# Editing a nanobody against the toxin RelE

The nanobody covers a surface near the N-terminus of its target, made of a short strand and two helices. Acidic and basic side chains lie there among hydrophobic ones, with backbone groups available along the strand. The target is a RelE from Bacteroidota, the mRNA-degrading endonuclease that serves as the toxin of the RelBE toxin-antitoxin system.

Target sequence: MSFEIFTIPPFDKQLKALSKMYSSIKRDYDELLTELETDPLIGVAIGNQCRKLRMKISSKNKGKSGGGRVIAYVAISKNSVYLLAIYDKSEKETVSEKEISALLKFIED

Starting nanobody: QVQLQESGGGLVQPGGSLRLSCAASGSITSINDMGWYRQPPGKQREWVATILRNGVTLYADSVKGRFAISRDNAKNTVYLQMNDLKPEDTAVYYCNARKGISESWGQGTQVTVSS

The predicted pose of the binder on its target:
Amino acid sequence: MSFEIFTIPPFDKQLKALSKMYSSIKRDYDELLTELETDPLIGVAIGNQCRKLRMKISSKNKGKSGGGRVIAYVAISKNSVYLLAIYDKSEKETVSEKEISALLKFIED
Amino acid sequence: QVQLQESGGGLVQPGGSLRLSCAASGSITSINDMGWYRQPPGKQREWVATILRNGVTLYADSVKGRFAISRDNAKNTVYLQMNDLKPEDTAVYYCNARKGISESWGQGTQVTVSS
Repeated sequence: MSFEIFTIPPFDKQLKALSKMYSSIKRDYDELLTELETDPLIGVAIGNQCRKLRMKISSKNKGKSGGGRVIAYVAISKNSVYLLAIYDKSEKETVSEKEISALLKFIED
Repeated sequence: QVQLQESGGGLVQPGGSLRLSCAASGSITSINDMGWYRQPPGKQREWVATILRNGVTLYADSVKGRFAISRDNAKNTVYLQMNDLKPEDTAVYYCNARKGISESWGQGTQVTVSS
């Protein structure tokens, strides 16, 4: 069975910001969603049931800049993935534990 | 699965406007994104515009400033307002809805921009 993928408002705002910077963002995001549906455990575990994933930014200048990063919360028991943050690695190295805790408050009431 | 039905296509002169509608068979408030794609004659289907659950809109470069996507949750309908239409906008326009990896597509509506 495939996993259901959700987003939270902060993620959506970041996605829009990236889409204004890079013309390929919608295509790159769709590819990531496809990968996550089939394997929600891609990327590196970073605690609190969260993982840090890579996302290609196809229209970004070539070289070693590393593309995008996505922070995801994986609720295995609910077959659900929540996308918490998305950012250009050249702008931001990672997301702090404090930031992740704040983002997790958007999941479920 | 939500079912989608497009309407509002037709023939219009260059510089004209059309408004496409996409009616969904159920609530769209929990759908991650909805949007429009188009297939010009003899070309591959290409993305046009997307509206996310919280109302954030994304546009392909070729339509920015001319097209506007919007949503009416009470009517479970997404709209594409197309202004300043050009011959290259001629295509079959398809509505799309995505919840996770699940996708639903309409059957398409023809838009023809011609003198």

All structures and binding effects here are predictions, and none has been measured. Numbering runs sequentially along each chain and follows no antibody scheme. Each trial edits the baseline, the best design so far, and is compared with it.

At the start, the binder's CDR1 reaches the strand, where N32 hydrogen-bonds to the backbone of target I5. CDR2 lies against target D12 and K16, and CDR3 touches target E37. In the binder's framework, Y37 hydrogen-bonds to target K26 while W47 rests against it.

## Trial 1: D33E

The D33E change in CDR1 is predicted to hurt binding. Binder D33 has no consistent contact with the target, and the variant cannot be placed reliably. Glutamate carries the same negative charge one carbon farther out, which may be unwelcome near target D30. The baseline is unchanged.

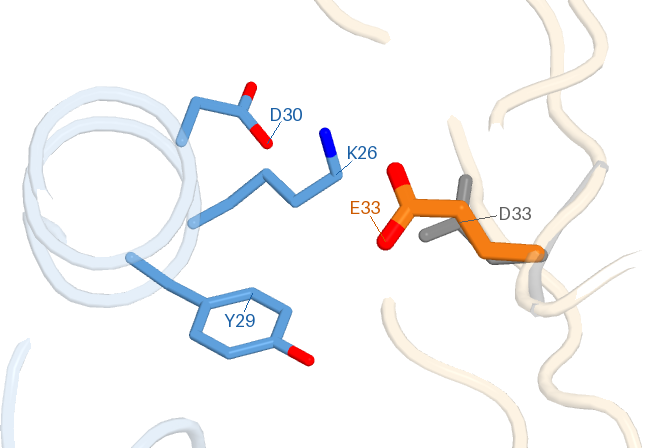
D33E is laid onto the earlier pose near target K26, Y29 and D30, with the old side chain gray, the new one orange and target residues blue. In every panel, a dashed line is a polar contact in that particular model; the description keeps to bonds found in a majority of the models.

## Trial 2: I101H

The prediction flags I101H, in CDR3, for a loss of affinity. Binder I101 lies against target E37, whereas the histidine variant has no dependable pose. A rigid, mostly uncharged ring may be a poor substitute for the aliphatic side chain here. Isoleucine stays.

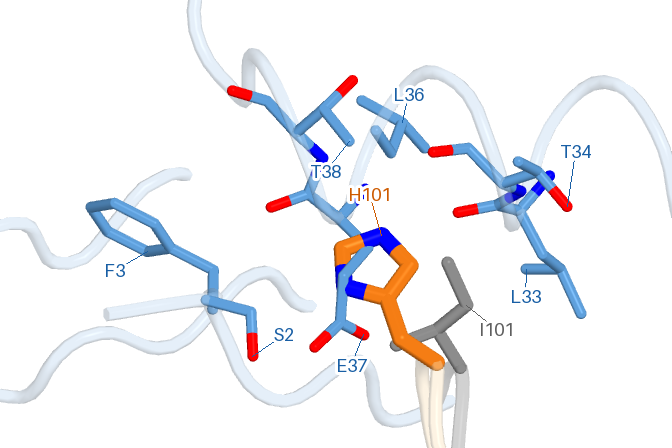
I101H is overlaid on the earlier pose near target S2, F3, L33 and E37.

## Trial 3: S102L

Against the baseline, S102L is predicted to make a poorer binder. This CDR3 serine makes no lasting contact, and with leucine the binding arrangement becomes uncertain. The contacts do not explain the loss, and serine is retained.

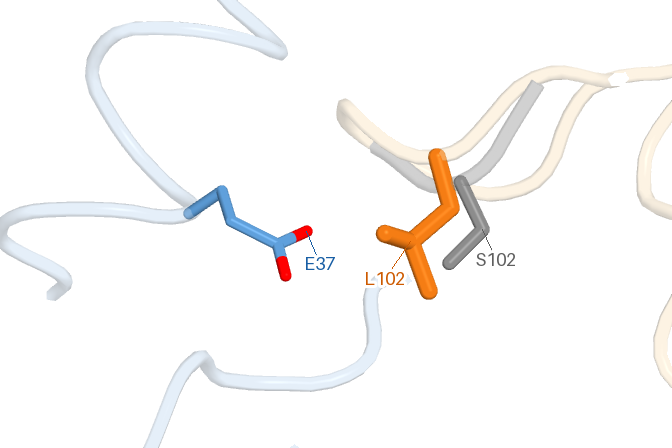
S102L is superimposed on the earlier pose beside target E37.

## Trial 4: T57D

With T57D in CDR2, the binder's modelled hold on the target is looser. Binder T57 makes two hydrogen bonds to target K16, one through its own backbone. Aspartate might seem a natural partner for lysine, yet the variant yields no trustworthy pose. The geometry that threonine provides may matter more than an opposite charge, and the edit is dropped.

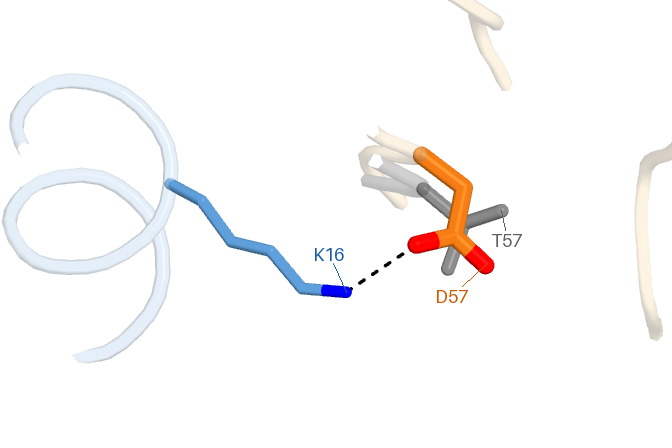
T57D is shown with target K16.

## Trial 5: L52F+I101L

The L52F+I101L variant is expected to bind more loosely than the baseline. Binder L52 in CDR2 rests on target D12, and I101 in CDR3 on target E37. Both replacements remain hydrophobic but change shape, and the complex is no longer modelled with confidence. This trial alone cannot assign the loss to either edit, and neither is kept.

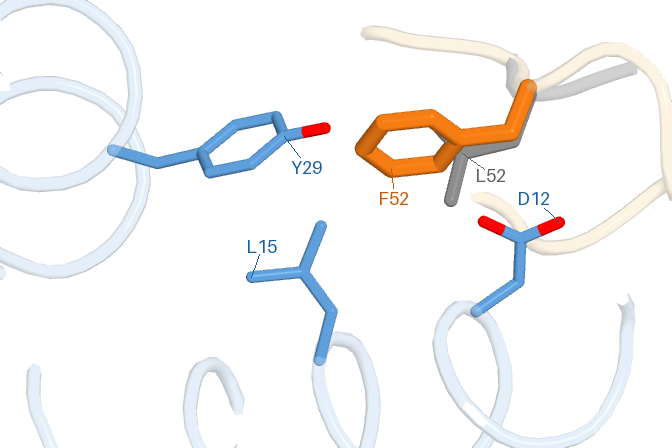
L52F is laid onto the earlier pose near target D12, L15 and Y29.

## Trial 6: L52F

In silico, the affinity of the L52F variant declines sharply. The leucine's contact with target D12 gives way to an unresolved pose, suggesting that this baseline does not readily accommodate the larger ring. L52F could therefore account for the preceding loss, although the double variant fares less badly. The starting design remains the baseline.

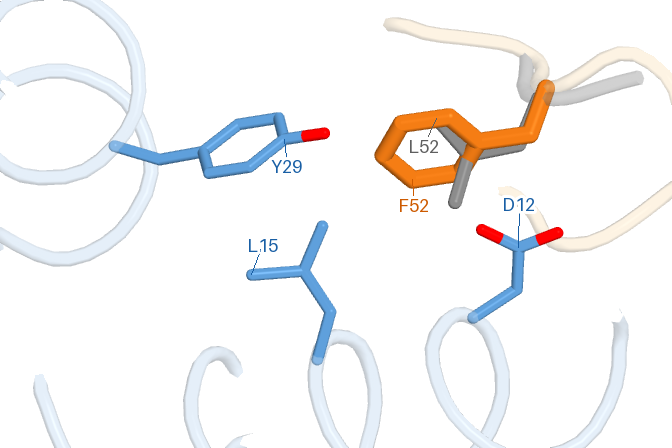
L52F alone is overlaid on the earlier pose near target D12, L15 and Y29.

## Trial 7: R53W+T57Y

The R53W+T57Y change is predicted to hurt binding severely. In CDR2, R53 has no stable target contact, while T57 supplies the hydrogen bonds to target K16. The variant has no reliable placement. Two large aromatics may crowd the loop or disturb those bonds, but their effects cannot be separated. Both are discarded.

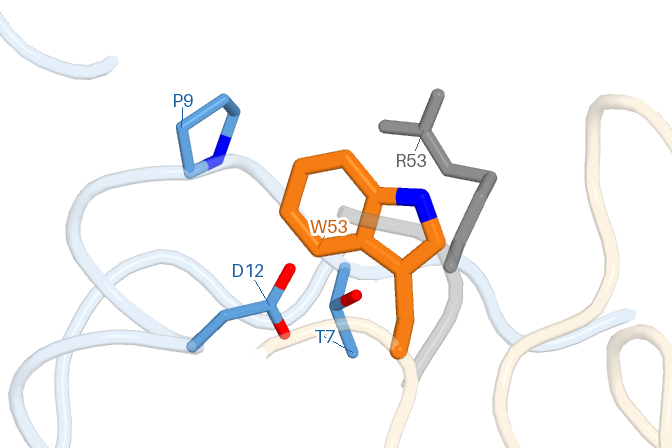
R53W is shown near target T7, P9 and D12.

## Trial 8: N54S+G100S

The prediction flags N54S+G100S for a large gain in affinity. In CDR2, N54 simply rests against target D12, whereas S54 hydrogen-bonds to it. In CDR3, G100 only grazes target I5, whereas S100 hydrogen-bonds to the backbone of target F3. The binder also shifts its position on the target.

Serine offers a hydroxyl with little bulk, which suits a close approach to a carboxylate or a backbone group. Either new bond, or the shift itself, could underlie the gain. The pair is carried forward as the new baseline.

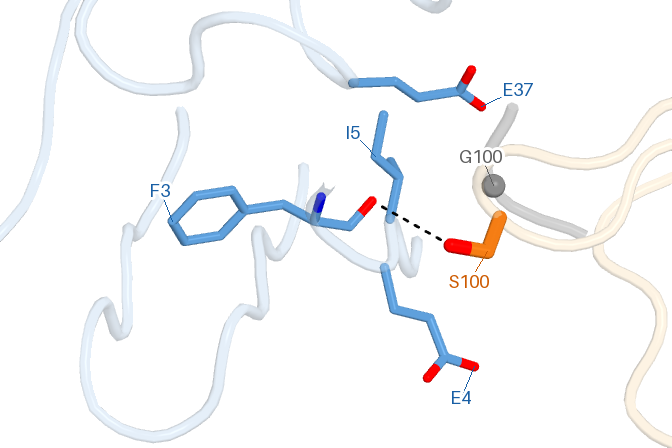
G100S is shown with target F3, E4, I5 and E37.

## Trial 9: I101R

Against the baseline, I101R is predicted to make a better binder. Isoleucine touches only target E37. Arginine keeps that contact, adds a backbone hydrogen bond with E37 and reaches target S2. Its long, flexible side chain may fit this edge of the site better than the histidine tried on the starting design. The positive charge may also suit the nearby glutamate, though no salt bridge is modelled. I101R joins the baseline.

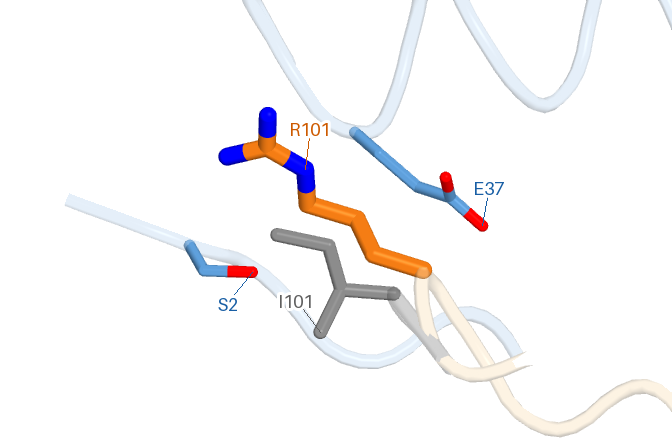
I101R is shown with target S2 and E37.

## Trial 10: L58F

With L58F in CDR2, the modelled hold on the target is much looser. Binder L58 now nestles against target L15 and K16, while the phenylalanine variant has no well-defined pose. Leucine plausibly fits between the target's leucine and the aliphatic stem of its lysine in a way that a broad ring cannot. L58 stays.

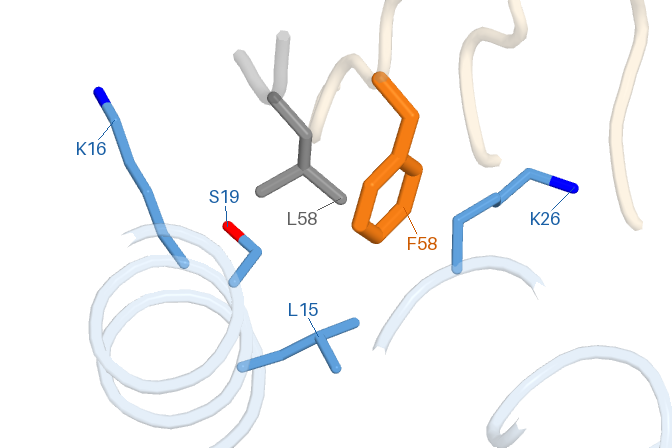
L58F is shown with target L15, K16, S19 and K26.

## Trial 11: L52F

On the present baseline, L52F is expected to bind the target more tightly. Leucine contacts target D12, and phenylalanine reaches both D12 and the hydrophobic L15. Elsewhere, binder N32 trades its bond to the target I5 backbone for contact with F6 and hydrogen bonds to T7 and its backbone. Binder D33 moves away from the like charge of target D30, and binder R98 loses a hydrogen bond to target T34.

This same edit brings a large predicted loss in trial 6. The baseline has since acquired N54S, G100S and I101R, and the shifted pose may give the ring room. An edit's value depends on the design that receives it. L52F is carried forward.

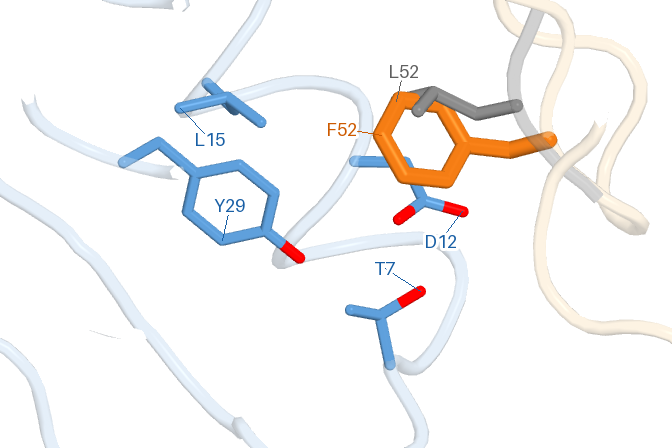
L52F is shown with target T7, D12, L15 and Y29.

## Trial 12: V56N

In silico, the affinity of the V56N variant declines. This CDR2 valine spans target D12 and K16, but asparagine touches only D12. Binder R98 regains its bond to target T34, without rescuing the result. A polar amide seems less suited than valine to lying along the lysine's hydrocarbon stem. V56 is retained.

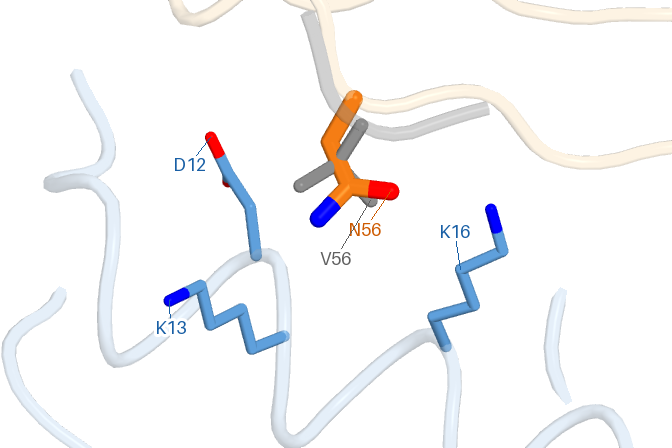
V56N is shown with target D12, K13 and K16.

## Trial 13: F52R

The F52R change is predicted to hurt binding greatly. Binder F52 covers target D12 and L15, and with arginine no convincing pose emerges. Although D12 offers an opposite charge, the position probably needs a nonpolar surface against L15. Phenylalanine stays.

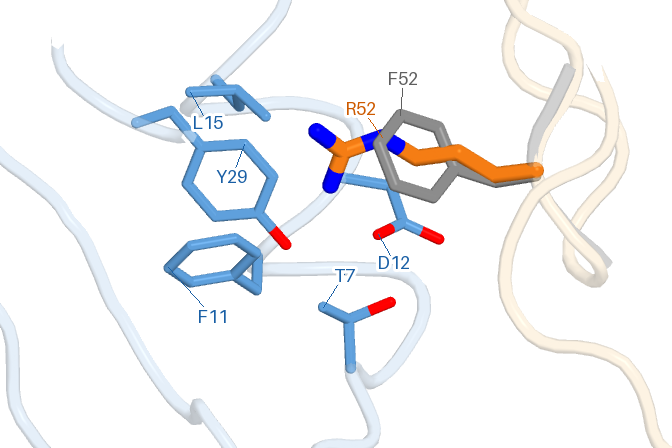
F52R is laid onto the earlier pose near target T7, F11, D12, L15 and Y29.

## Trial 14: V56L

The prediction flags V56L for a loss of affinity. Leucine keeps valine's contacts with target D12 and K16 and adds L15. Binder R53 gains a salt bridge to target E4, and binder R98 bonds to target T34. However, binder N32 loses its contact with target F6 and its hydrogen bonds to T7.

The larger side chain may tilt the binder enough to pull CDR1 off the strand, a cost that the added contacts apparently do not repay. The baseline keeps V56.

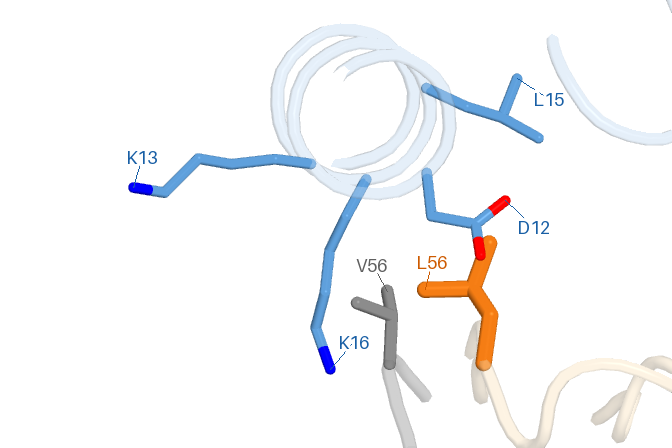
V56L is shown with target D12, K13, L15 and K16.

## Trial 15: F52K

Against the baseline, F52K is predicted to make a far poorer binder. The ring that meets target D12 and L15 is gone, and the variant cannot be positioned with confidence. Lysine thus echoes arginine, supporting the inference that nonpolar packing matters more here than charge pairing. The edit is dropped.

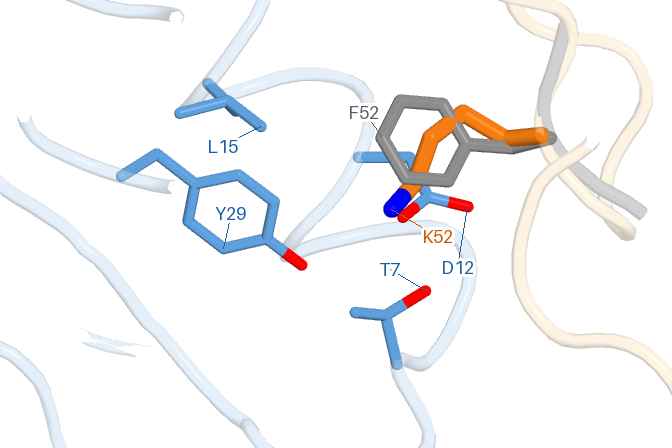
F52K is overlaid on the earlier pose near target T7, D12, L15 and Y29.

## Trial 16: L58Y+R101L

With L58Y+R101L, the modelled hold on the target is much looser. In this baseline, binder L58 lies against target L15 and K16, and R101 touches target S2. The variant's pose is uncertain. Tyrosine may meet the same difficulty as phenylalanine at position 58, but the loss of arginine could also contribute. Neither edit is kept.

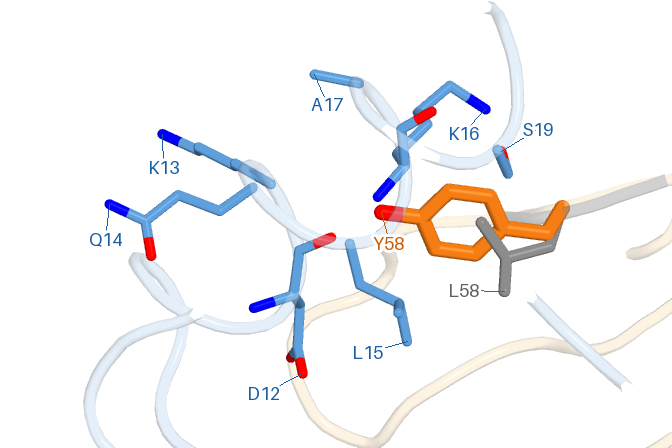
L58Y is superimposed on the earlier pose near target D12, L15, K16 and S19.

## Trial 17: V56N+R101N

The V56N+R101N variant is expected to bind more loosely than the baseline. Binder N56 again touches target D12 but misses K16. In CDR3, N101 meets target F3 and E37 in place of S2, and binder S100 loses contact with target E4. Since V56N is unfavorable alone, the contribution of R101N remains unclear. The baseline stands.

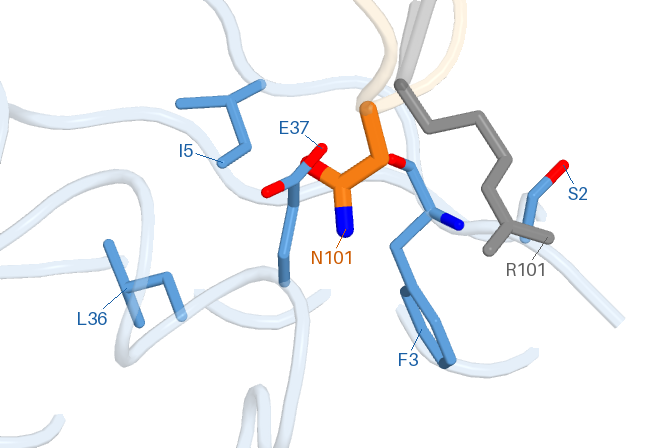
R101N is shown with target S2, F3, I5, L36 and E37.

## The resulting design

The best design is that of trial 11, carrying L52F+N54S+G100S+I101R. It is predicted to bind far better than the starting nanobody, and its interface is modelled with confidence.

Final sequence: QVQLQESGGGLVQPGGSLRLSCAASGSITSINDMGWYRQPPGKQREWVATIFRSGVTLYADSVKGRFAISRDNAKNTVYLQMNDLKPEDTAVYYCNARKSRSESWGQGTQVTVSS

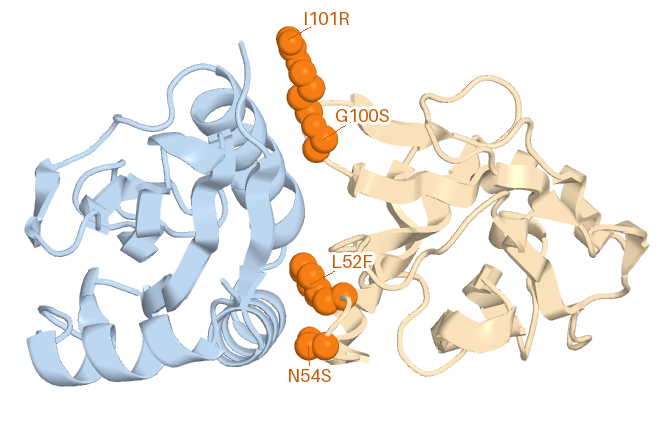
The final complex is shown with the target pale blue, the binder pale orange and the side chains that differ from the start as orange spheres.

## What this target wants from a binder

Along the target helix bearing D12, L15 and K16, the predictions favor closely fitted nonpolar side chains in CDR2. These are phenylalanine at binder position 52, given the other three edits, compact valine at 56 and leucine at 58. Small hydroxyl residues accompany them: binder S54 touches target P9 and bonds to D12, and binder T57 bonds to target K16.

At the strand and N-terminus, the favored design has binder N32 bonded to target T7, a small serine at 100 against target E4, and a long arginine at 101 reaching target S2. On the other helix, binder Y37 and W47 hold target K26, while binder R98 forms a salt bridge with target D30 and lies against L33. Binder positions 32, 37, 47 and 98 are never edited, so their value is inferred from contacts alone.

The predictions disfavor positive charge at binder position 52, asparagine or extra bulk at 56, aspartate at 57 and an aromatic ring at 58. On the starting design, they also disfavor glutamate at 33, histidine at 101 and leucine at 102. Although this surface is rich in charges, the predictions favor good fit and well-placed hydrogen bonds over simply setting an opposite charge beside each one.